# Side-chain substitutions in a nanobody directed at a PqqD family chaperone

The surface covered by this nanobody is a largely hydrophobic patch of strands and adjoining loops on a PqqD family chaperone of lasso peptide biosynthesis from Paenibacillaceae. All structures and binding effects described here are model predictions, and experiments might show otherwise.

Target sequence: MSHSLEFPNRLFTQADGNLVSDMNGEKVMLSIQSGKYYNLGEIGGRIWELIASPLSVGQITDILVNEYEVDPAECSQEVERFIQALSKEQLVRSMDALPE

Starting nanobody sequence: QVQLQESGGGLVQAGGSLRLSCTTSGLIDNIIFDSWFRQAPGEEREFVGAIMVSDGRTDYADSVKGRFTISRDNAKNTFYLQMNSLKTEDTAVYYCAALHIPGFGGLELEEYWGQGTQVTVSS

Modelled complex:
Amino acid sequence: MSHSLEFPNRLFTQADGNLVSDMNGEKVMLSIQSGKYYNLGEIGGRIWELIASPLSVGQITDILVNEYEVDPAECSQEVERFIQALSKEQLVRSMDALPE
Amino acid sequence: QVQLQESGGGLVQAGGSLRLSCTTSGLIDNIIFDSWFRQAPGEEREFVGAIMVSDGRTDYADSVKGRFTISRDNAKNTFYLQMNSLKTEDTAVYYCAALHIPGFGGLELEEYWGQGTQVTVSS
């Protein structure tokens, strides 16, 4: 299995060039570059909102665990899978955390 | 049950303008995007632009940005593609499309398509 997120300090943020609609608490996206449509759903839509600012998988996971009654280990795996899917579709940009 | 009908295609000289219309009939409660695509002979269908039904935001492929404008008339269930400064490269069959996306993430799409209208741009 690919572990493209093996750098835990890697940050992810929204790529440009997408139209996003909110439909009753779910988000639906159109990629202008590819012409493809995506239903992010409710939780995926929340992740999308969070990465309006650059965040790591760990930071996203911490926020969701506090907002939902979910197991942290399971949540971390689902966040990582979702971010990997977005990366595969070129819907997110990645960057390294700034040096301290 | 849902039908889209394009109109307004034809022959136009380079530098000219043309407006396409797409009229929707039937009941569509959850249309998210109204879109335009085009296909030149022997090529894959290319995205042109879209309008978000809920708030009217638009975006376009780079090849037409600044020259083409999409608008919608909710009262007539019709959306439009205004094409200005046309180039011979814009020659294609133009299709309108409406997208209904059920509430599950991933690859499930319900697309409705028109039959296409020919736009020919001569030099």
């Amino acid at each position: 299995m690919s572990h493209s997120l093996e750098f835990p300090n890697r940050l992810f943020t929204q790529a440009d060039g997408n139209l996003v609609s909110d439909m009753n608490g779910e988000k639906v996206m159109l990629s202008i570059q590819s012409g493809k449509y995506y239903n992010l759903g409710e939780i995926g839509g929340r992740i999308w909102e969070l990465i309006a600012s650059p965040l790591s998988v760990g930071q996203i996971t911490d926020i969701l665990v506090n907002e939902y009654e979910v197991d942290p280990a399971e949540c971390s795996q689902e966040v990582e899978r979702f971010i990997q899917a977005l990366s595969k579709e070129q819907l997110v940009r990645s960057m390294d955390a700034l040096p301290e | 049950q849902v039908q889209l009908q394009e109109s307004g295609g034809g022959l136009v000289q380079a530098g000219g303008s043309l407006r396409l219309s797409c009229t929707t009939s039937g009941l569509i409660d959850n249309i998210i995007f109204d879109s335009w695509f085009r296909q030149a002979p022997g090529e894959e269908r290319e995205f042109v632009g879209a309008i978000m039904v809920s708030d009217g935001r638009t975006d376009y492929a780079d090849s037409v940005k600044g020259r083409f404008t999409i608008s919608r008339d909710n009262a007539k269930n019709t959306f439009y593609l205004q094409m200005n400064s046309l180039k011979t490269e814009d020659t294609a069959v133009y299709y309108c499309a409406a997208l209904h996306i059920p509430g599950f993430g991933g690859l499930e799409l319900e697309e409705y398509w028109g039959q296409g209208t020919q736009v020919t741009v001569s030099s």

Numbering is sequential along each chain, without an antibody scheme. Initially, binder Phe33 in CDR1 rests against target Leu19, Met29, Leu30 and Tyr37, while CDR2, CDR3 and framework Phe47 cover the surrounding surface. Every substitution is made in the binder, and each variant is compared with the baseline, the best design up to that point.

## 1. Positions 101 and 107

Changing Ile101 to Arg and Leu107 to Asn, both in CDR3, is predicted to strengthen binding greatly. Ile101 lies against target Val28 and Tyr37, whereas arginine forms a salt bridge with Glu26 and a hydrogen bond to Asn39. Asn107 grazes target Asn39, where leucine has no stable contact. The charge pair plausibly contributes, although neither substitution is tested alone. Both enter the baseline.

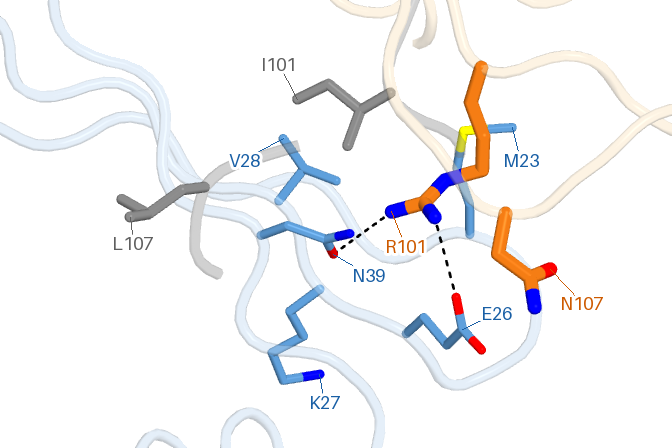
Ile101 to Arg and Leu107 to Asn near target Glu26 and Asn39, with the old binder superimposed on the new pose (old side chains gray, new orange, target residues blue). Here and below, any dashes link polar atoms that lie close in one sampled model; the discussion ignores those that don't recur across predictions.

## 2. Positions 57 and 109

With Arg57 to Tyr in CDR2 and Leu109 to Gly in CDR3, predicted affinity is far lower. In the baseline, Arg57 hydrogen-bonds to the backbone of target Val20, and Leu109 rests on Val28 and Asn39. The variant cannot be placed reliably, but glycine has no side chain to replace that packing.

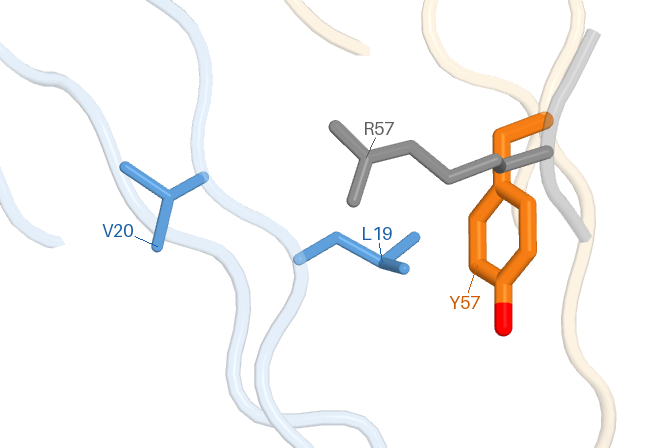
Arg57 to Tyr beside target Leu19 and Val20.

## 3. Positions 33 and 59

Phe33 to Gly with Asp59 to Lys is predicted to be severely damaging. No dependable complex emerges. Glycine removes the ring lying across target Leu19, Val28, Met29, Leu30 and Tyr37, probably leaving a cavity, while lysine reverses a CDR2 charge beside target Ile32.

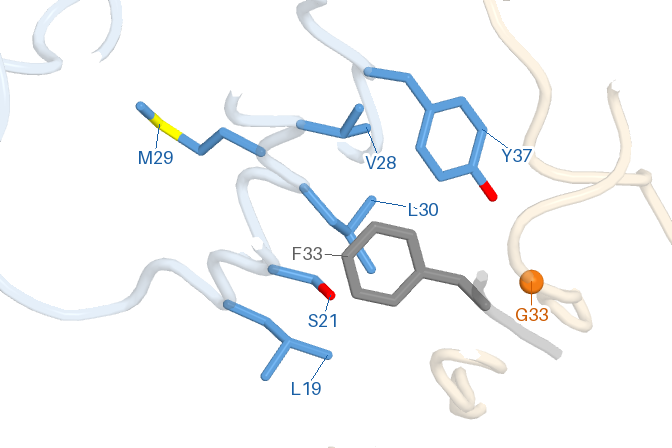
Phe33 to Gly among target Leu19, Val28, Leu30 and Tyr37.

## 4. Positions 32, 57 and 59

The predicted effect of Ile32 to Val, Arg57 to Tyr and Asp59 to Asn is strongly negative. In CDR1, valine still meets target Met23 and Val28. Tyr57 exchanges the Val20 backbone hydrogen bond for packing on Leu19, and Asn59 touches Leu19 as well as Ile32. These modest changes do not explain so large a loss.

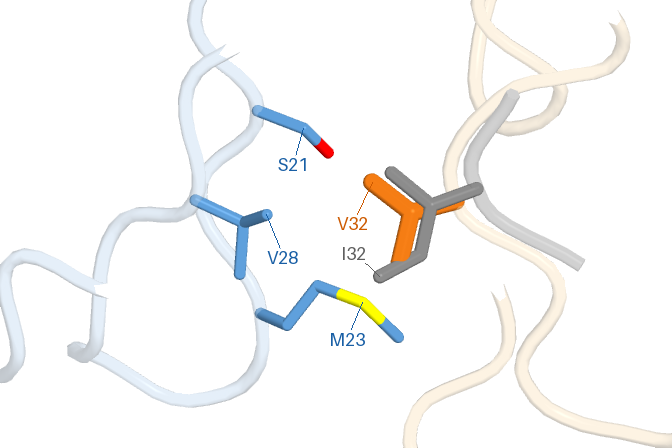
Ile32 to Val beside target Met23 and Val28.

## 5. Positions 50 and 52

Two CDR2 substitutions, Ala50 to Phe and Met52 to Phe, are predicted to impair binding severely. Ala50 only brushes target Leu19 and Leu30, and Met52 lies along Leu19, Val20 and Ser21. The variant's position is uncertain, and rigid rings may be too bulky here.

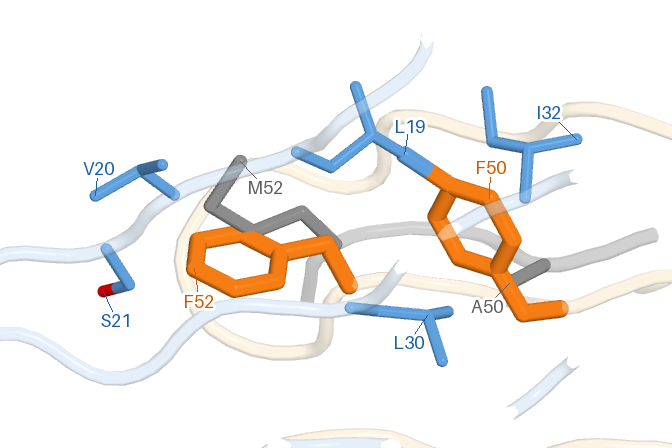
Ala50 to Phe and Met52 to Phe near target Leu19, Val20, Ser21 and Leu30.

## 6. Positions 52 and 99

Met52 to Phe, now paired with Leu99 to Phe in CDR3, is predicted to weaken binding greatly. Leu99 normally sits against target Tyr37, but this variant again yields no trustworthy arrangement. The repetition casts suspicion on Phe52 without isolating it.

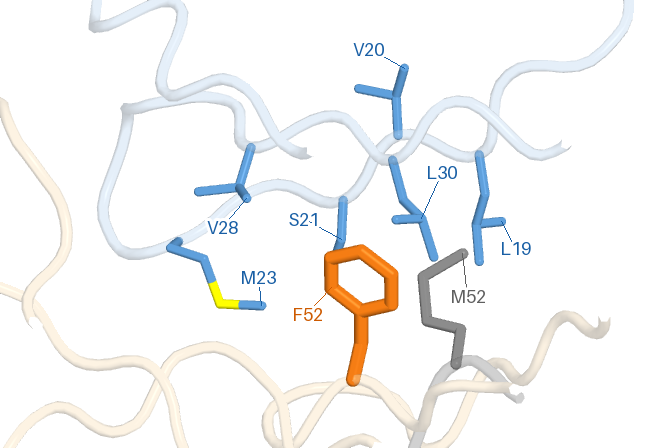
Met52 to Phe beside target Leu19, Val20 and Ser21.

## 7. Positions 57 and 104

Arg57 to Ile with Phe104 to Tyr is predicted to be advantageous. Isoleucine gives up the hydrogen bond to target Val20 and only skims Leu19, and neither ring at CDR3 position 104 holds a stable contact. The contacts leave the gain unexplained, but suggest that the hydrogen bond is dispensable. Both substitutions are carried forward.

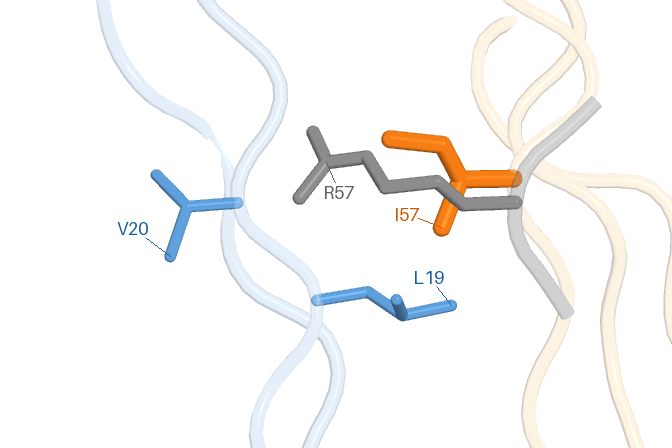
Arg57 to Ile near target Leu19 and Val20.

## 8. Positions 59, 107 and 109

Predicted affinity is much lower for Asp59 to Phe, Asn107 to Arg and Leu109 to Gly. In the baseline, Asp59 touches target Leu19 and Ile32, Asn107 makes a backbone hydrogen bond to Asn39, and Leu109 covers Val28 and Asn39. No reliable complex is obtained, as with the earlier Gly109 variant, so the leucine's packing may matter.

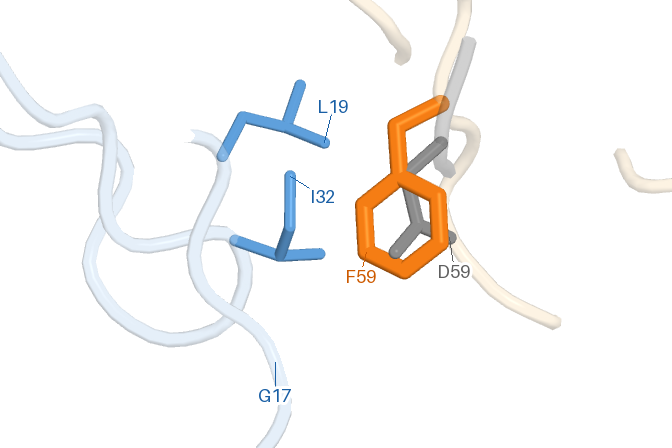
Asp59 to Phe near target Gly17, Leu19 and Ile32.

## 9. Positions 33, 50 and 59

Combining Phe33 to Gln, Ala50 to Lys and Asp59 to Gly has a strongly negative predicted effect. The binding geometry is unresolved. Polar glutamine and charged lysine probably suit the hydrophobic surface of target Leu19 and Leu30 poorly, and glycine removes the side chain touching Leu19 and Ile32.

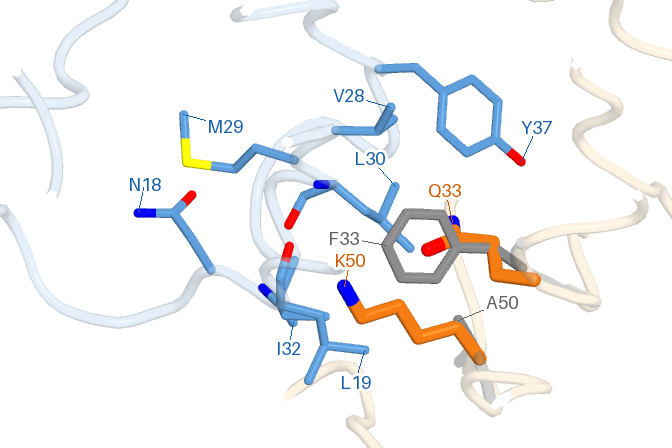
Phe33 to Gln and Ala50 to Lys near target Leu19, Leu30 and Tyr37, with the variant superimposed on the baseline pose.

## 10. Positions 30, 99 and 109

Asn30 to Ile, Leu99 to Ile and Leu109 to Lys are together predicted to be highly damaging. In CDR1, Ile30 loses asparagine's contact with target Met23. Ile99 still meets Tyr37, but Lys109 leaves Val28 and Asn39 and merely brushes Tyr37. Binder Asn107 also loses its hydrogen bond and Phe33 its Met29 contact, suggesting a general loosening.

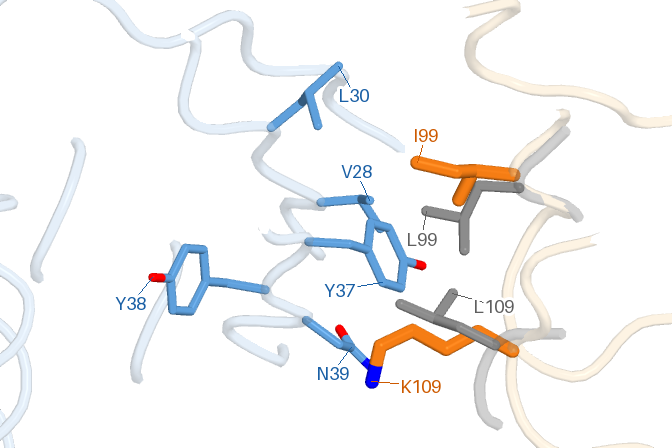
Leu99 to Ile and Leu109 to Lys near target Val28, Tyr37 and Asn39.

## 11. Positions 33 and 99

Phe33 to Tyr with Leu99 to Val is predicted to weaken binding sharply. Tyrosine keeps most of the ring's packing, apart from target Met29, and adds hydrogen bonds to the backbone of Leu19, Ser21 and Val28. Val99 still touches Tyr37, while binder Asn30 leaves Met23. The new bonds may not repay the cost of burying a hydroxyl, or the shorter valine may pack less well.

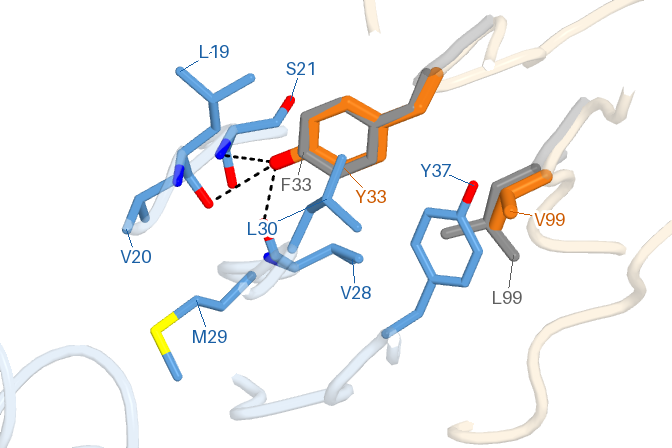
Phe33 to Tyr and Leu99 to Val among target Leu19, Ser21, Val28 and Tyr37.

## 12. Positions 35 and 59

For Ser35 to Leu in CDR1 and Asp59 to Met, predicted affinity is far lower. Leucine replaces a hydrogen bond to target Tyr37 with packing on Leu30 and Tyr37, and methionine extends beyond Leu19 and Ile32 to Gly17 and Asn18. Meanwhile, binder Asn30 and Ile32 lose Met23, and Phe33 loses Val28. The added bulk may displace CDR1.

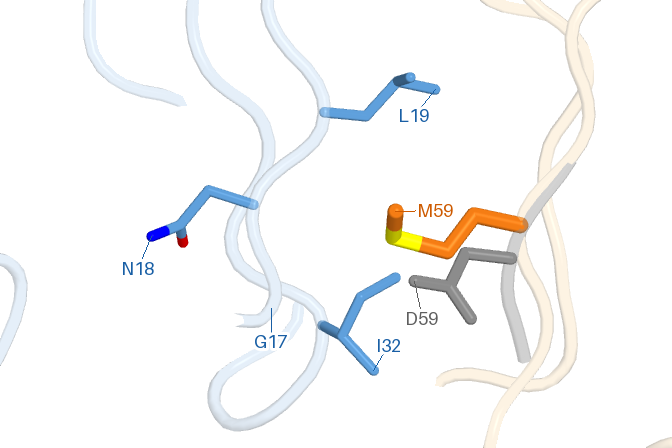
Asp59 to Met beside target Gly17, Asn18, Leu19 and Ile32.

## 13. Positions 33 and 54

Phe33 to His and Ser54 to Arg are jointly predicted to impair binding greatly. The variant has no well-defined placement. Histidine's smaller, more polar ring may cover target Val28, Leu30 and Tyr37 poorly, and arginine adds bulk in CDR2 where serine just grazes Ser21.

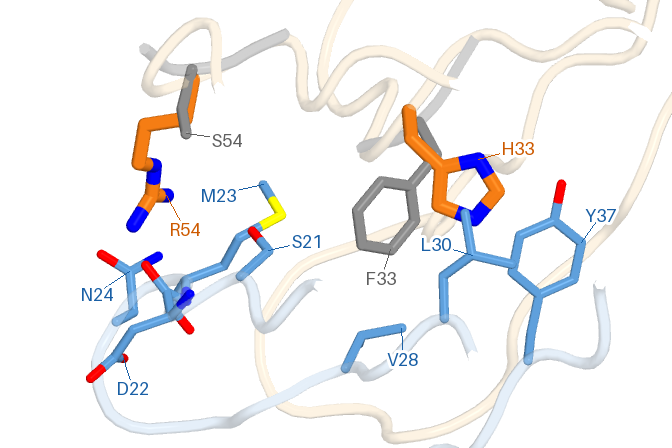
Phe33 to His and Ser54 to Arg near target Ser21, Val28 and Tyr37, with the variant superimposed on the baseline pose.

## 14. Positions 32, 52 and 111

The predicted effect of Ile32 to Leu, Met52 to Glu and Glu111 to Met is negative. Leu32 retains target Met23 and Val28, and Glu52 trades Val20 packing for a hydrogen bond to Ser21. In CDR3, Met111 only skims Tyr37, against which glutamate rests. Binder Phe33 shifts from Met29 toward Val20 and Ser21. No single cause stands out.

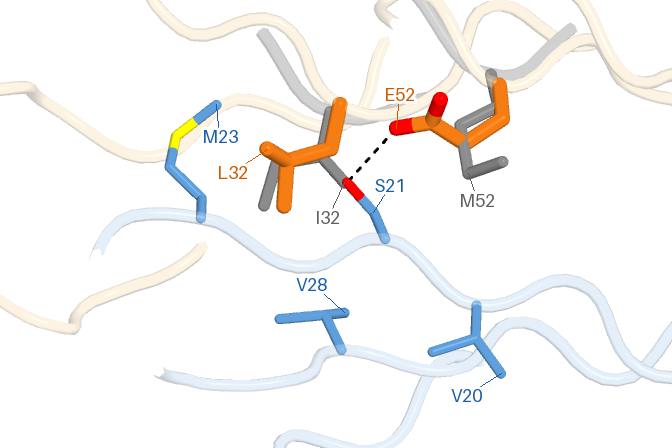
Ile32 to Leu and Met52 to Glu near target Ser21, Met23 and Val28.

## 15. Positions 32, 33 and 101

Ile32 to Leu, Phe33 to Arg and Arg101 to Gln are predicted to be very damaging in combination. No credible complex is found. Arginine brings a charge to the hydrophobic center, and neutral glutamine cannot maintain the salt bridge with target Glu26. Either could account for the loss.

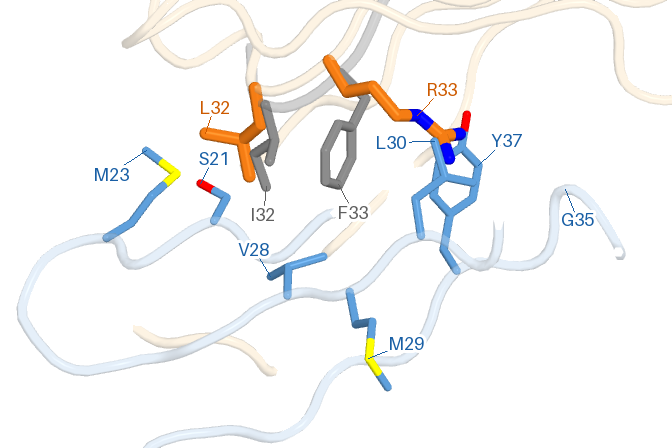
Ile32 to Leu and Phe33 to Arg near target Met23, Val28 and Tyr37, with the variant superimposed on the baseline pose.

## 16. Positions 35, 50 and 59

With Ser35 to Tyr, Ala50 to Ser and Asp59 to Arg, predicted affinity is lower. Tyr35 loses the hydrogen bond to target Tyr37, and Ser50, like alanine, makes only glancing contact. Arg59 keeps Leu19 and Ile32 and hydrogen-bonds to the Gly17 backbone. However, binder Phe33 loses Tyr37 and Met52 loses Val20, so gains at the edge may come at the center's expense.

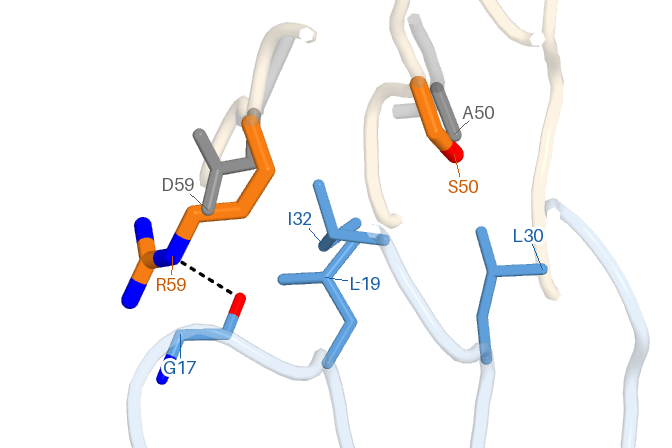
Asp59 to Arg and Ala50 to Ser near target Gly17, Leu19, Leu30 and Ile32.

## 17. Positions 52, 55 and 101

Met52 to Glu, Asp55 to Arg and Arg101 to Lys are together predicted to improve binding. Glu52 again gives up target Val20 and hydrogen-bonds to Ser21, while lysine preserves the Glu26 salt bridge. CDR2 position 55 has no lasting contact before or after. Because Glu52 also appears in the less favorable variant 14, its value remains uncertain. All three join the baseline.

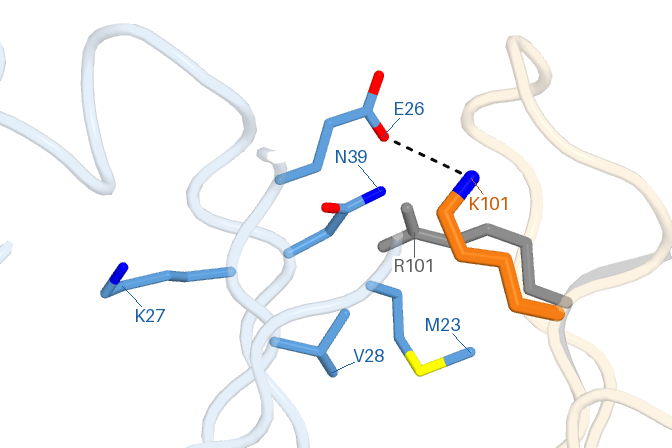
Arg101 to Lys near target Glu26, Val28 and Asn39.

## 18. Positions 32, 59 and 111

Ile32 to Leu, Asp59 to Phe and Glu111 to Gln are predicted to weaken binding greatly. Each retains its target partners: Met23 and Val28, Leu19 and Ile32, and Tyr37, respectively. Binder Phe33, however, loses Val28 and Met29, suggesting that the altered side chains disturb the central ring's fit.

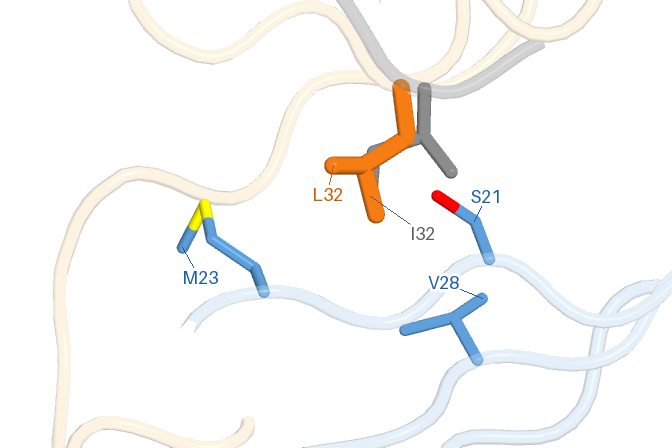
Ile32 to Leu beside target Ser21, Met23 and Val28.

## The resulting design and the target's preferences

The best design is variant 17, which carries Glu52, Arg55, Ile57, Lys101, Tyr104 and Asn107. Its predicted affinity is far higher than that of the starting nanobody, and its interface is modelled with confidence.

Final nanobody sequence: QVQLQESGGGLVQAGGSLRLSCTTSGLIDNIIFDSWFRQAPGEEREFVGAIEVSRGITDYADSVKGRFTISRDNAKNTFYLQMNSLKTEDTAVYYCAALHKPGYGGNELEEYWGQGTQVTVSS

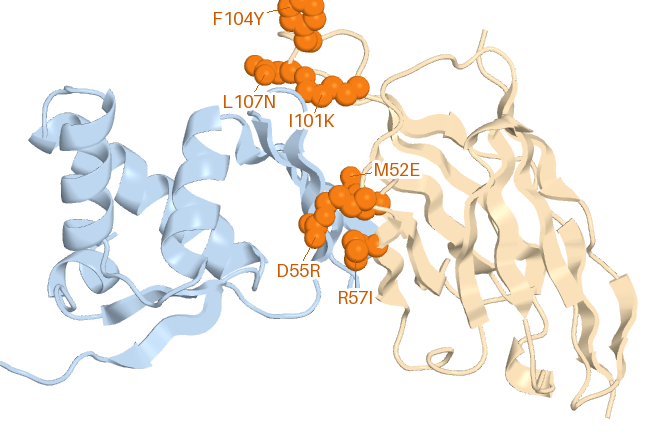
The whole final complex, with the target pale blue, the binder pale orange and side chains that differ from the start as orange spheres.

Because substitutions always come in groups, preferences at single positions are inferences. The predictions favor a hydrophobic center, with binder Phe33 spanning target Leu19, Val28, Met29, Leu30 and Tyr37. Around it, binder Ile32 covers Met23 and Val28, Phe47 meets Leu30, Ile32 and Gly35, Leu99 rests on Tyr37, and Leu109 lies against Val28 and Asn39.

At the rim, the predictions favor a positive side chain, arginine or lysine, at binder position 101 opposite target Glu26. Binder Asn107 and Glu52 can supply hydrogen bonds to target Asn39 and Ser21, respectively. Every variant replacing Asp59 or Glu111 fares worse, although the contacts do not establish why.

The predictions disfavor replacing Phe33, even with tyrosine, reshaping binder Ile32 or Leu99, removing the packing of Leu109, enlarging Ser35 or Ala50, and placing phenylalanine at 52 or tyrosine at 57. Additional contacts alone are a poor guide, since several variants gain them while disturbing the central packing and losing predicted affinity.